# Redesigning an antibody Fv against a putative gamma-glutamylcyclotransferase

Target, putative gamma-glutamylcyclotransferase: MTHLFTYGSLMFEDVWNRLVKGNYLSQKATLNGYARRSVKEDEYPVIFQADELVEGVVYYDINEEDMVILDTFEGEYYERKEVELLVKDELIRACVYVLKEKHFDIIDPKPWSEALFATEGIKRFLANYKGFA

Starting Fv, with heavy (H:) and light (L:) chains each numbered sequentially: VH: DVQLQESGPSLVKPSQTLSLTCSVTGDPITNRFWSWIRKFPGNRLEYMGYVSRRGSTSYNPSLKSRISITRDTSKNQYYLDLNSVTTEDTATYYCANDAGSYWGQGTLVTVSA VL: DIVLTQSPATLSVTPGNSVSLSCRASQSVEIYLHWYQQKSHESPRLLIKYTKIRESGIPSRFSGSGSGTDFTLSINSVETEDFGMYFCQQVYTDAKTFGGGTKLEIK

This is the structural model for those sequences.
Amino acid sequence: MTHLFTYGSLMFEDVWNRLVKGNYLSQKATLNGYARRSVKEDEYPVIFQADELVEGVVYYDINEEDMVILDTFEGEYYERKEVELLVKDELIRACVYVLKEKHFDIIDPKPWSEALFATEGIKRFLANYKGFA
Amino acid sequence: DVQLQESGPSLVKPSQTLSLTCSVTGDPITNRFWSWIRKFPGNRLEYMGYVSRRGSTSYNPSLKSRISITRDTSKNQYYLDLNSVTTEDTATYYCANDAGSYWGQGTLVTVSA
Amino acid sequence: DIVLTQSPATLSVTPGNSVSLSCRASQSVEIYLHWYQQKSHESPRLLIKYTKIRESGIPSRFSGSGSGTDFTLSINSVETEDFGMYFCQQVYTDAKTFGGGTKLEIK
Repeated sequence: MTHLFTYGSLMFEDVWNRLVKGNYLSQKATLNGYARRSVKEDEYPVIFQADELVEGVVYYDINEEDMVILDTFEGEYYERKEVELLVKDELIRACVYVLKEKHFDIIDPKPWSEALFATEGIKRFLANYKGFA
Repeated sequence: DVQLQESGPSLVKPSQTLSLTCSVTGDPITNRFWSWIRKFPGNRLEYMGYVSRRGSTSYNPSLKSRISITRDTSKNQYYLDLNSVTTEDTATYYCANDAGSYWGQGTLVTVSA
Repeated sequence: DIVLTQSPATLSVTPGNSVSLSCRASQSVEIYLHWYQQKSHESPRLLIKYTKIRESGIPSRFSGSGSGTDFTLSINSVETEDFGMYFCQQVYTDAKTFGGGTKLEIK
């Protein structure tokens, strides 16, 4: 059973519900010590260590079958790391997918826009991602 | 492990095109961004540009009218073409992944009549 | 164009002492600043990426700090293998400009 912090495409139910079988409670959460940035040529963001805050969503108590699916969905560019999250003034341990350092060349200096993803990027993301087949 | 090797001529005449090949082993070139960097006499480094994991390019604006970076995914190679060279293009040319973790050993190209 | 000015041009140090190398950008590059070492007849070696992230395999005596326009590479307790050229590079714009370098040499 694993808590998972999400900060990009997985925050959206249209993406999440296509991947996982289980139903999980979720809450808004803050991750300290990371920066979120756009990816060159793609719609999803990455995070990496920096003196910034990332706002996102934590999903609670994800089962192992769904964690395998999520690991496969994230693929080669990400590794899963343990972190501490702030949720309503409480610290909670969770996992998060962080960009592997060997792939830092994909980072775009442009901040990732949740709003732009929600309106336009998600359509292209869902149309092009082959892991849904 | 990722390794890069530059190849091409060591001498090019003014006004010609300088053409170099970077051969990459240990990782498909479709997984990363790949760049060319050169070092002039006097220890000055200049970033030239990259080709992306999907084949798009970005060039240093100072070279934009003369530079072309291309790739061949079947050979796992990418290429530099620098047009209309002058003696000021004499430098050691490096290929590297754009993140800077892996570099070729460099190849000296002299532009001389 | 963003200009990176490194200072000093040459820094002489006795092994075991600590040093700081400066890189100043003509305009903000936020955190998008890398540090490289280059020894004679070798390719550049990435030390620090994105201002303060140490590249894998780089000794902990190397650290980076700064943001915006002012950046520092610190070497705590310089060792004899540390002598050589040090370059900063901004990766904020397509030009990805390098600084002019600092030569670190034995005193």

Every structure here is computed, and every gain, loss or tie is an estimate rather than a measurement.

## H:D98H

The first replacement puts histidine at H:D98 in CDR-H3, where the aspartate only grazes the target's K40 and D105. The mutant is predicted to bind far worse than the starting design, which remains the reference.

The histidine packs against D105, and H:Y50 settles against K40, but H:R53 loses its hydrogen bond to the target's Y44. These modest shifts do not explain so large a drop.

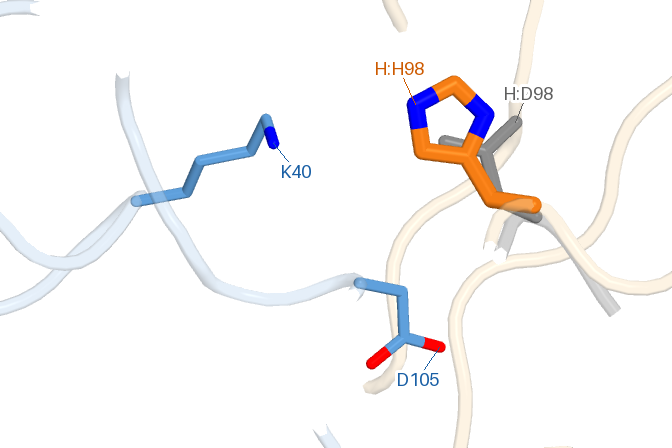
H:D98H beside K40 and D105, with the old side chain in gray, the new one in orange and target residues in blue. Here and below, any dashes link polar atoms that lie close in one sampled model; the text goes by what most predictions agree on, which may be fewer bonds.

## H:A99V

Next door, H:A99 rests against the target's D105. With valine in its place, the design is expected to be a stronger binder, and it becomes the reference.

Valine keeps the D105 contact and reaches the target's F104, which L:I53 now touches too. H:R53 loses its bond to Y44 here as well, so that bond seems dispensable. A side chain somewhat larger than alanine may fit better against this target helix, though the contacts alone cannot establish the cause.

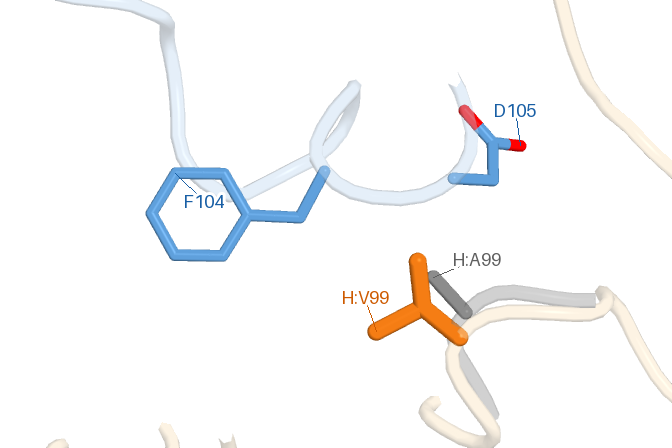
H:A99V with the target's F104 and D105.

## H:Y50K

H:Y50 in CDR-H2, which lies at the edge of contact with the target's K40, is changed to lysine. The result is a large predicted loss, and the tyrosine stays.

The mutant cannot be placed on the target with confidence, so there are no new contacts to interpret. Repulsion from K40 is one possibility; another is that the ring helps support the binder's own loops.

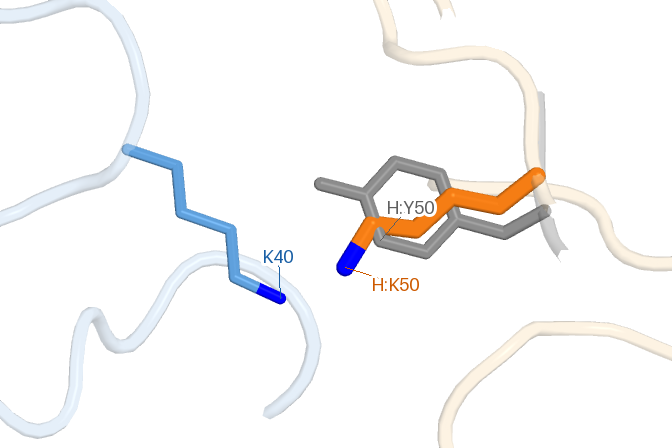
H:Y50K with the target's K40.

## H:F33S

In CDR-H1, H:F33 lies against the target's K40, D105 and I106, and makes a backbone hydrogen bond to D105. Replacing it with serine is expected to reduce affinity sharply, leaving the reference unchanged.

Serine only brushes K40 and D105. Other residues pick up contacts, including a hydrogen bond from H:N97 to D105, while H:R54 loses its bond to the backbone of the target's E41. The ring probably fills a space between the K40 loop and the helix that serine is too small to occupy.

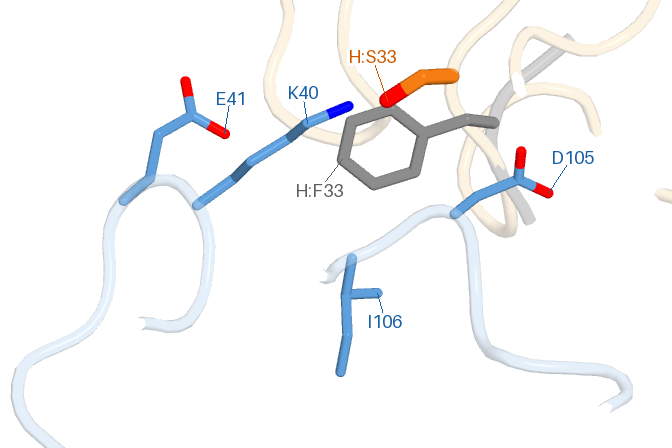
H:F33S with the target's K40, E41, D105 and I106.

## L:E30Y

This mutant places tyrosine at L:E30 in CDR-L1, where the glutamate forms a salt bridge with the target's R37. It ranks worse and is set aside.

Tyrosine finds no lasting contact with the target. The likely cost is the charge pair, lost with nothing to make up for it.

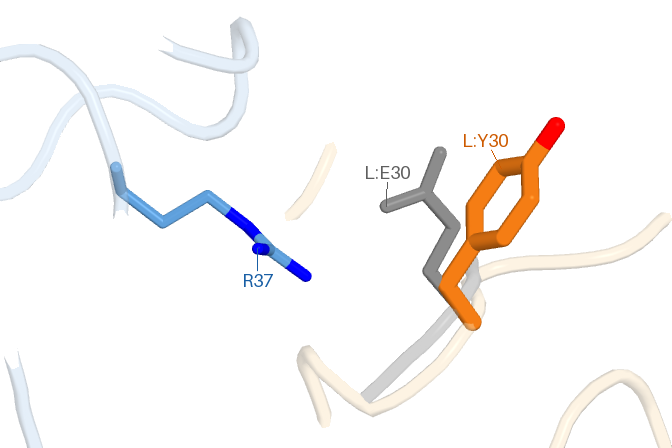
L:E30Y with the target's R37.

## L:K96E

L:K96 in CDR-L3 sits near another positive charge, the target's K40, and glutamate reverses its sign. The mutant is expected to be a weaker binder, so the lysine is retained.

The glutamate makes no stable target contact; it is L:D94 that pairs with K40. Meanwhile L:K49 and L:I53 come away from F104, and L:Y50 from the target's I107. Loosening this hydrophobic packing may outweigh the more favorable charges.

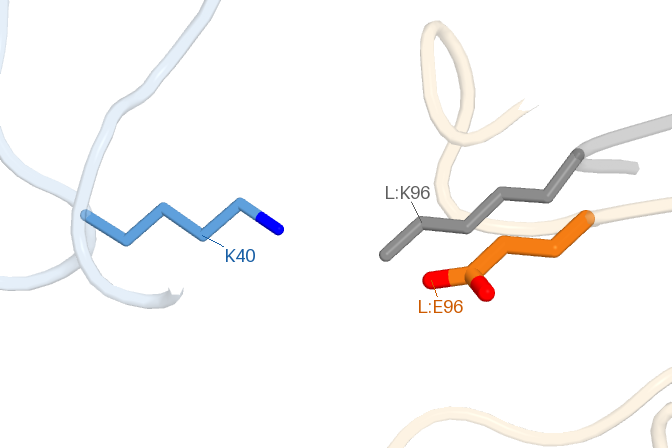
L:K96E with the target's K40.

## H:V99S

Serine now takes the place of H:V99, which touches the target's F104 and D105. Predicted binding is about the same, and the reference keeps valine.

Serine holds on to D105, but neither it nor L:I53 reaches F104, while H:R53 recovers its bond to Y44. These changes may offset each other. Since a small polar residue does about as well, valine's advantage over alanine cannot simply be put down to hydrophobic packing.

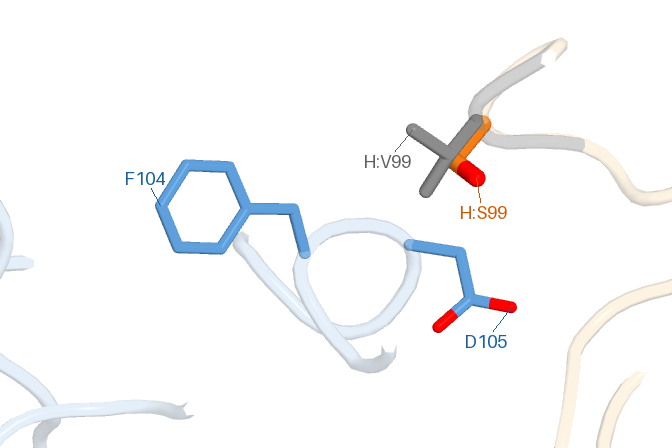
H:V99S with the target's F104 and D105.

## H:R54M

H:R54 in CDR-H2 engages an acidic target loop: it lies along E41, hydrogen-bonds to that residue's backbone and forms a salt bridge with D42. The methionine mutant ranks far worse and is dropped.

Methionine preserves the packing on E41 but neither polar interaction, and neighboring H:R53 loses its own salt bridge to D42. This loop appears to need charge and hydrogen-bond donors, which a long nonpolar chain cannot supply.

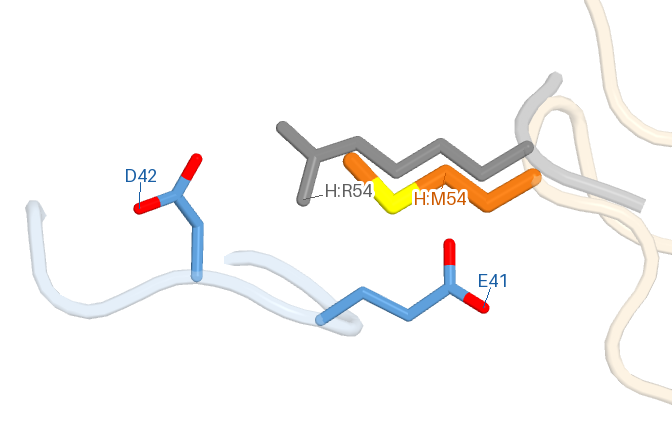
H:R54M with the target's E41 and D42.

## L:Y32F

In the reference, L:Y32 of CDR-L1 hydrogen-bonds to the target's R37 and rests on P109. Phenylalanine removes just the hydroxyl. This is expected to enhance affinity, and the new reference is H:A99V+L:Y32F.

The hydrogen bond disappears, but the ring now packs against the target's F48 and I107 as well as P109. Elsewhere, L:I53 reaches E101 and H:R32 moves away from K102. Without a hydroxyl to satisfy, the ring can probably settle more fully into this nonpolar patch.

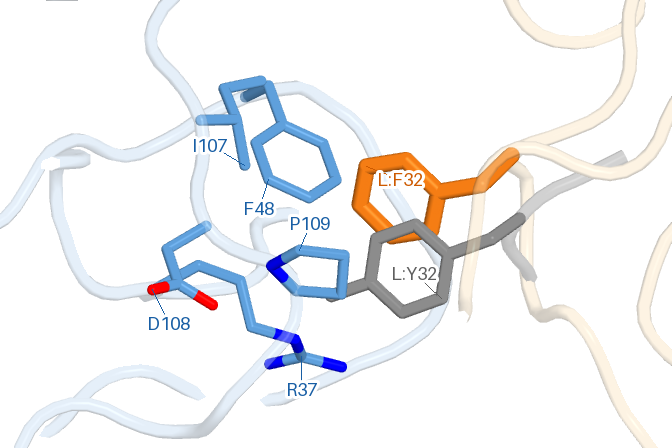
L:Y32F with the target's R37, F48, I107, D108 and P109.

## L:E55D

L:E55 in CDR-L2 has no persistent target contact in the current reference. Shortening it to aspartate is predicted to make little difference, and the change is not carried forward.

Aspartate makes no lasting contact either. A tie is unsurprising when the charge is conserved and neither side chain engages the target.

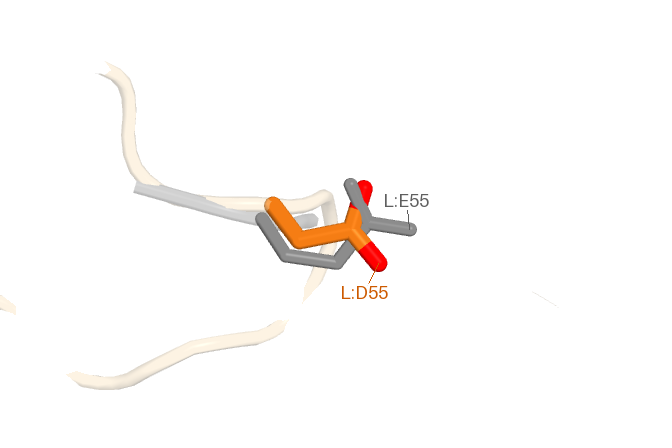
Close-up of L:E55D, with no target residue near enough to be drawn.

## H:F33K

Lysine is tried at H:F33, whose ring in this reference packs against the target's K40. The mutant is predicted to bind much worse, so phenylalanine stays.

Lysine donates a hydrogen bond to the backbone of D105, but also brings a positive charge close to K40. Taken with the serine result, this suggests that the site needs a bulky nonpolar surface, with repulsion perhaps adding to lysine's cost.

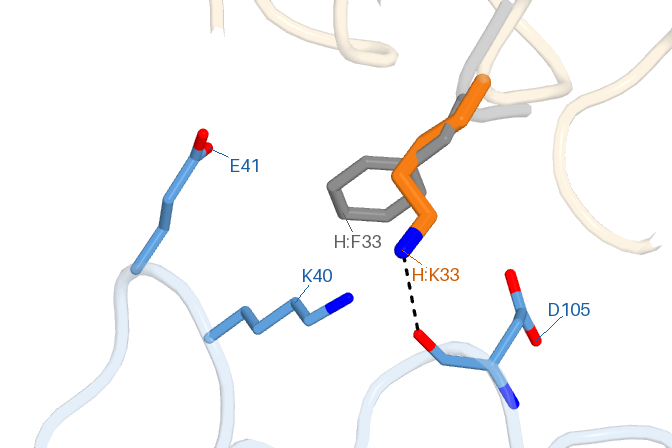
H:F33K with the target's K40, E41 and D105.

## H:R54A

Here alanine replaces H:R54, which still contacts the target's E41 and pairs with D42. The outcome is a predicted loss, and the reference stands.

Alanine hardly reaches E41 and makes neither the hydrogen bond nor the salt bridge. Methionine lacks both too, which points to arginine's charged tip as the important part. Alanine's drop is milder, but the two are compared with different references.

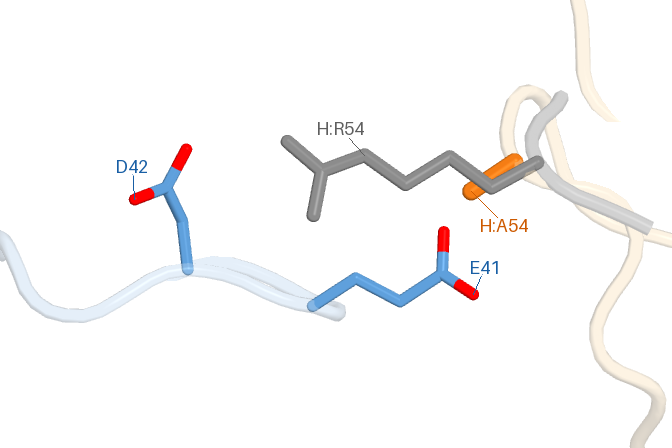
H:R54A with the target's E41 and D42.

## L:I31M

L:I31 in CDR-L1, which leans on the target's F48, becomes methionine. The mutant ranks about level with the reference, which keeps isoleucine.

Methionine retains F48 and extends to F104. Its greater flexibility may cancel the benefit of the added contact, leaving both hydrophobic residues acceptable.

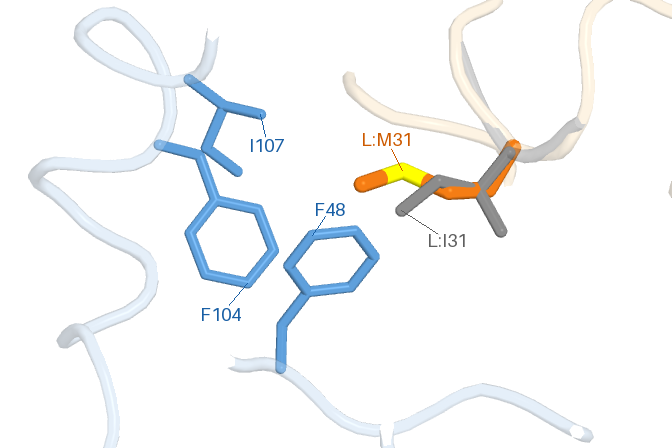
L:I31M with the target's F48, F104 and I107.

## H:D98H on H:A99V+L:Y32F

Histidine is tried at H:D98 again, now in a reference where the aspartate just skims the target's K40. This mutant is predicted to bind better and becomes the reference.

Histidine packs against D105, as before, but this time the binder's pose shifts. H:F33 regains its packing and backbone hydrogen bond with D105, and L:K96 moves away from K40. In exchange, L:F32 leaves I107, L:I53 leaves E101, and H:R32 returns close to the like-charged K102.

The intervening replacements may let the binder accommodate histidine in a better pose, although neither is tested separately with it. A replacement's predicted effect can evidently reverse with its background.

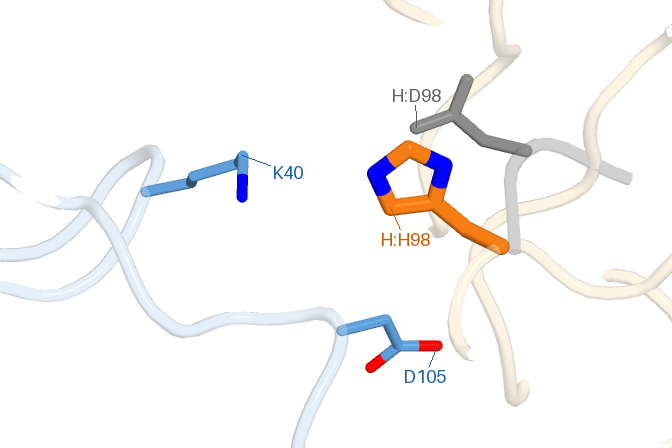
H:D98H in the H:A99V+L:Y32F background, with the target's K40 and D105.

## H:R32Y

H:R32 in CDR-H1, whose positive charge is near the target's K102, is exchanged for tyrosine. Expected affinity is essentially unchanged, and the reference keeps arginine.

Tyrosine removes the like-charge pairing and packs against K102. The tie suggests that any repulsion here is weak, perhaps because both flexible side chains can turn toward solvent.

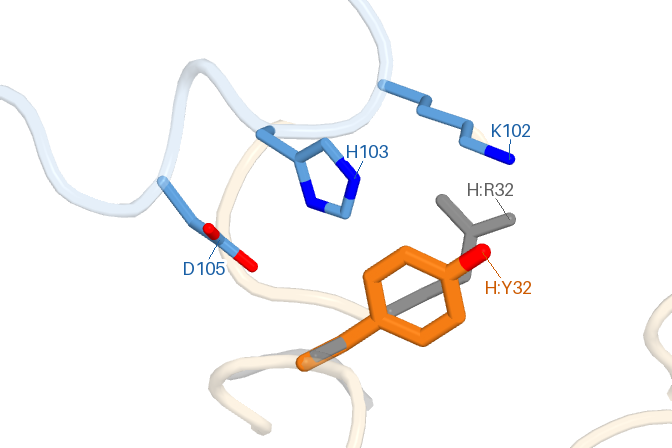
H:R32Y with the target's K102, H103 and D105.

## The best design and what the target wants

The best design is H:D98H+H:A99V+L:Y32F. It has a confidently modelled interface and is predicted to bind far better than the starting Fv.

Final sequence: VH: DVQLQESGPSLVKPSQTLSLTCSVTGDPITNRFWSWIRKFPGNRLEYMGYVSRRGSTSYNPSLKSRISITRDTSKNQYYLDLNSVTTEDTATYYCANHVGSYWGQGTLVTVSA VL: DIVLTQSPATLSVTPGNSVSLSCRASQSVEIFLHWYQQKSHESPRLLIKYTKIRESGIPSRFSGSGSGTDFTLSINSVETEDFGMYFCQQVYTDAKTFGGGTKLEIK

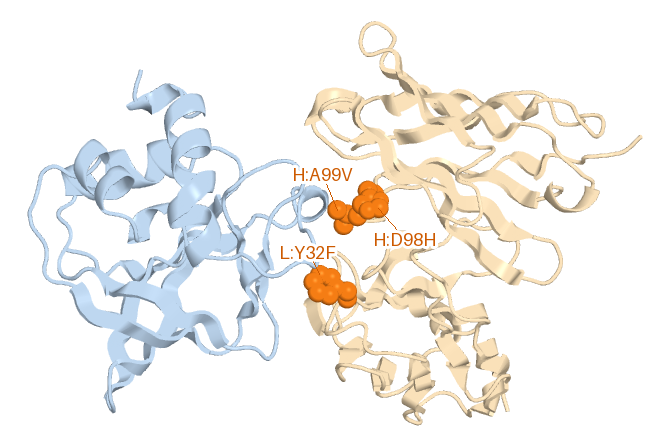
The final complex, with the target in pale blue, the binder in pale orange and side chains that differ from the start as orange spheres.

The predictions favor nonpolar packing on the target's F48, F104, I107 and P109. Phenylalanine is preferred to tyrosine at L:32, isoleucine or methionine suits L:31, and L:Y50 and L:I53 complete the cover. Around K40, D105 and I106, they favor keeping the aromatic H:F33 and H:Y50. Valine or serine serves at H:99, while histidine at H:98 is favored only in the background carrying the other two replacements.

Charged partners matter at specific sites: arginine at H:54 for the target's E41 and D42, and glutamate at L:30 for R37. The final model also has H:S52 and H:S56 hydrogen-bonding to E41, and salt bridges from H:R53 to D105, L:K49 to E101 and L:K52 to D51, though none of these binder positions is varied here.

The predictions argue against shrinking H:F33, introducing lysine at H:33 or H:50, and giving up the salt bridges of H:R54 or L:E30. Nor do they reward removing every like-charge pair: H:R32Y is neutral, and L:K96E is a predicted loss that comes with looser packing on the target's hydrophobic patch.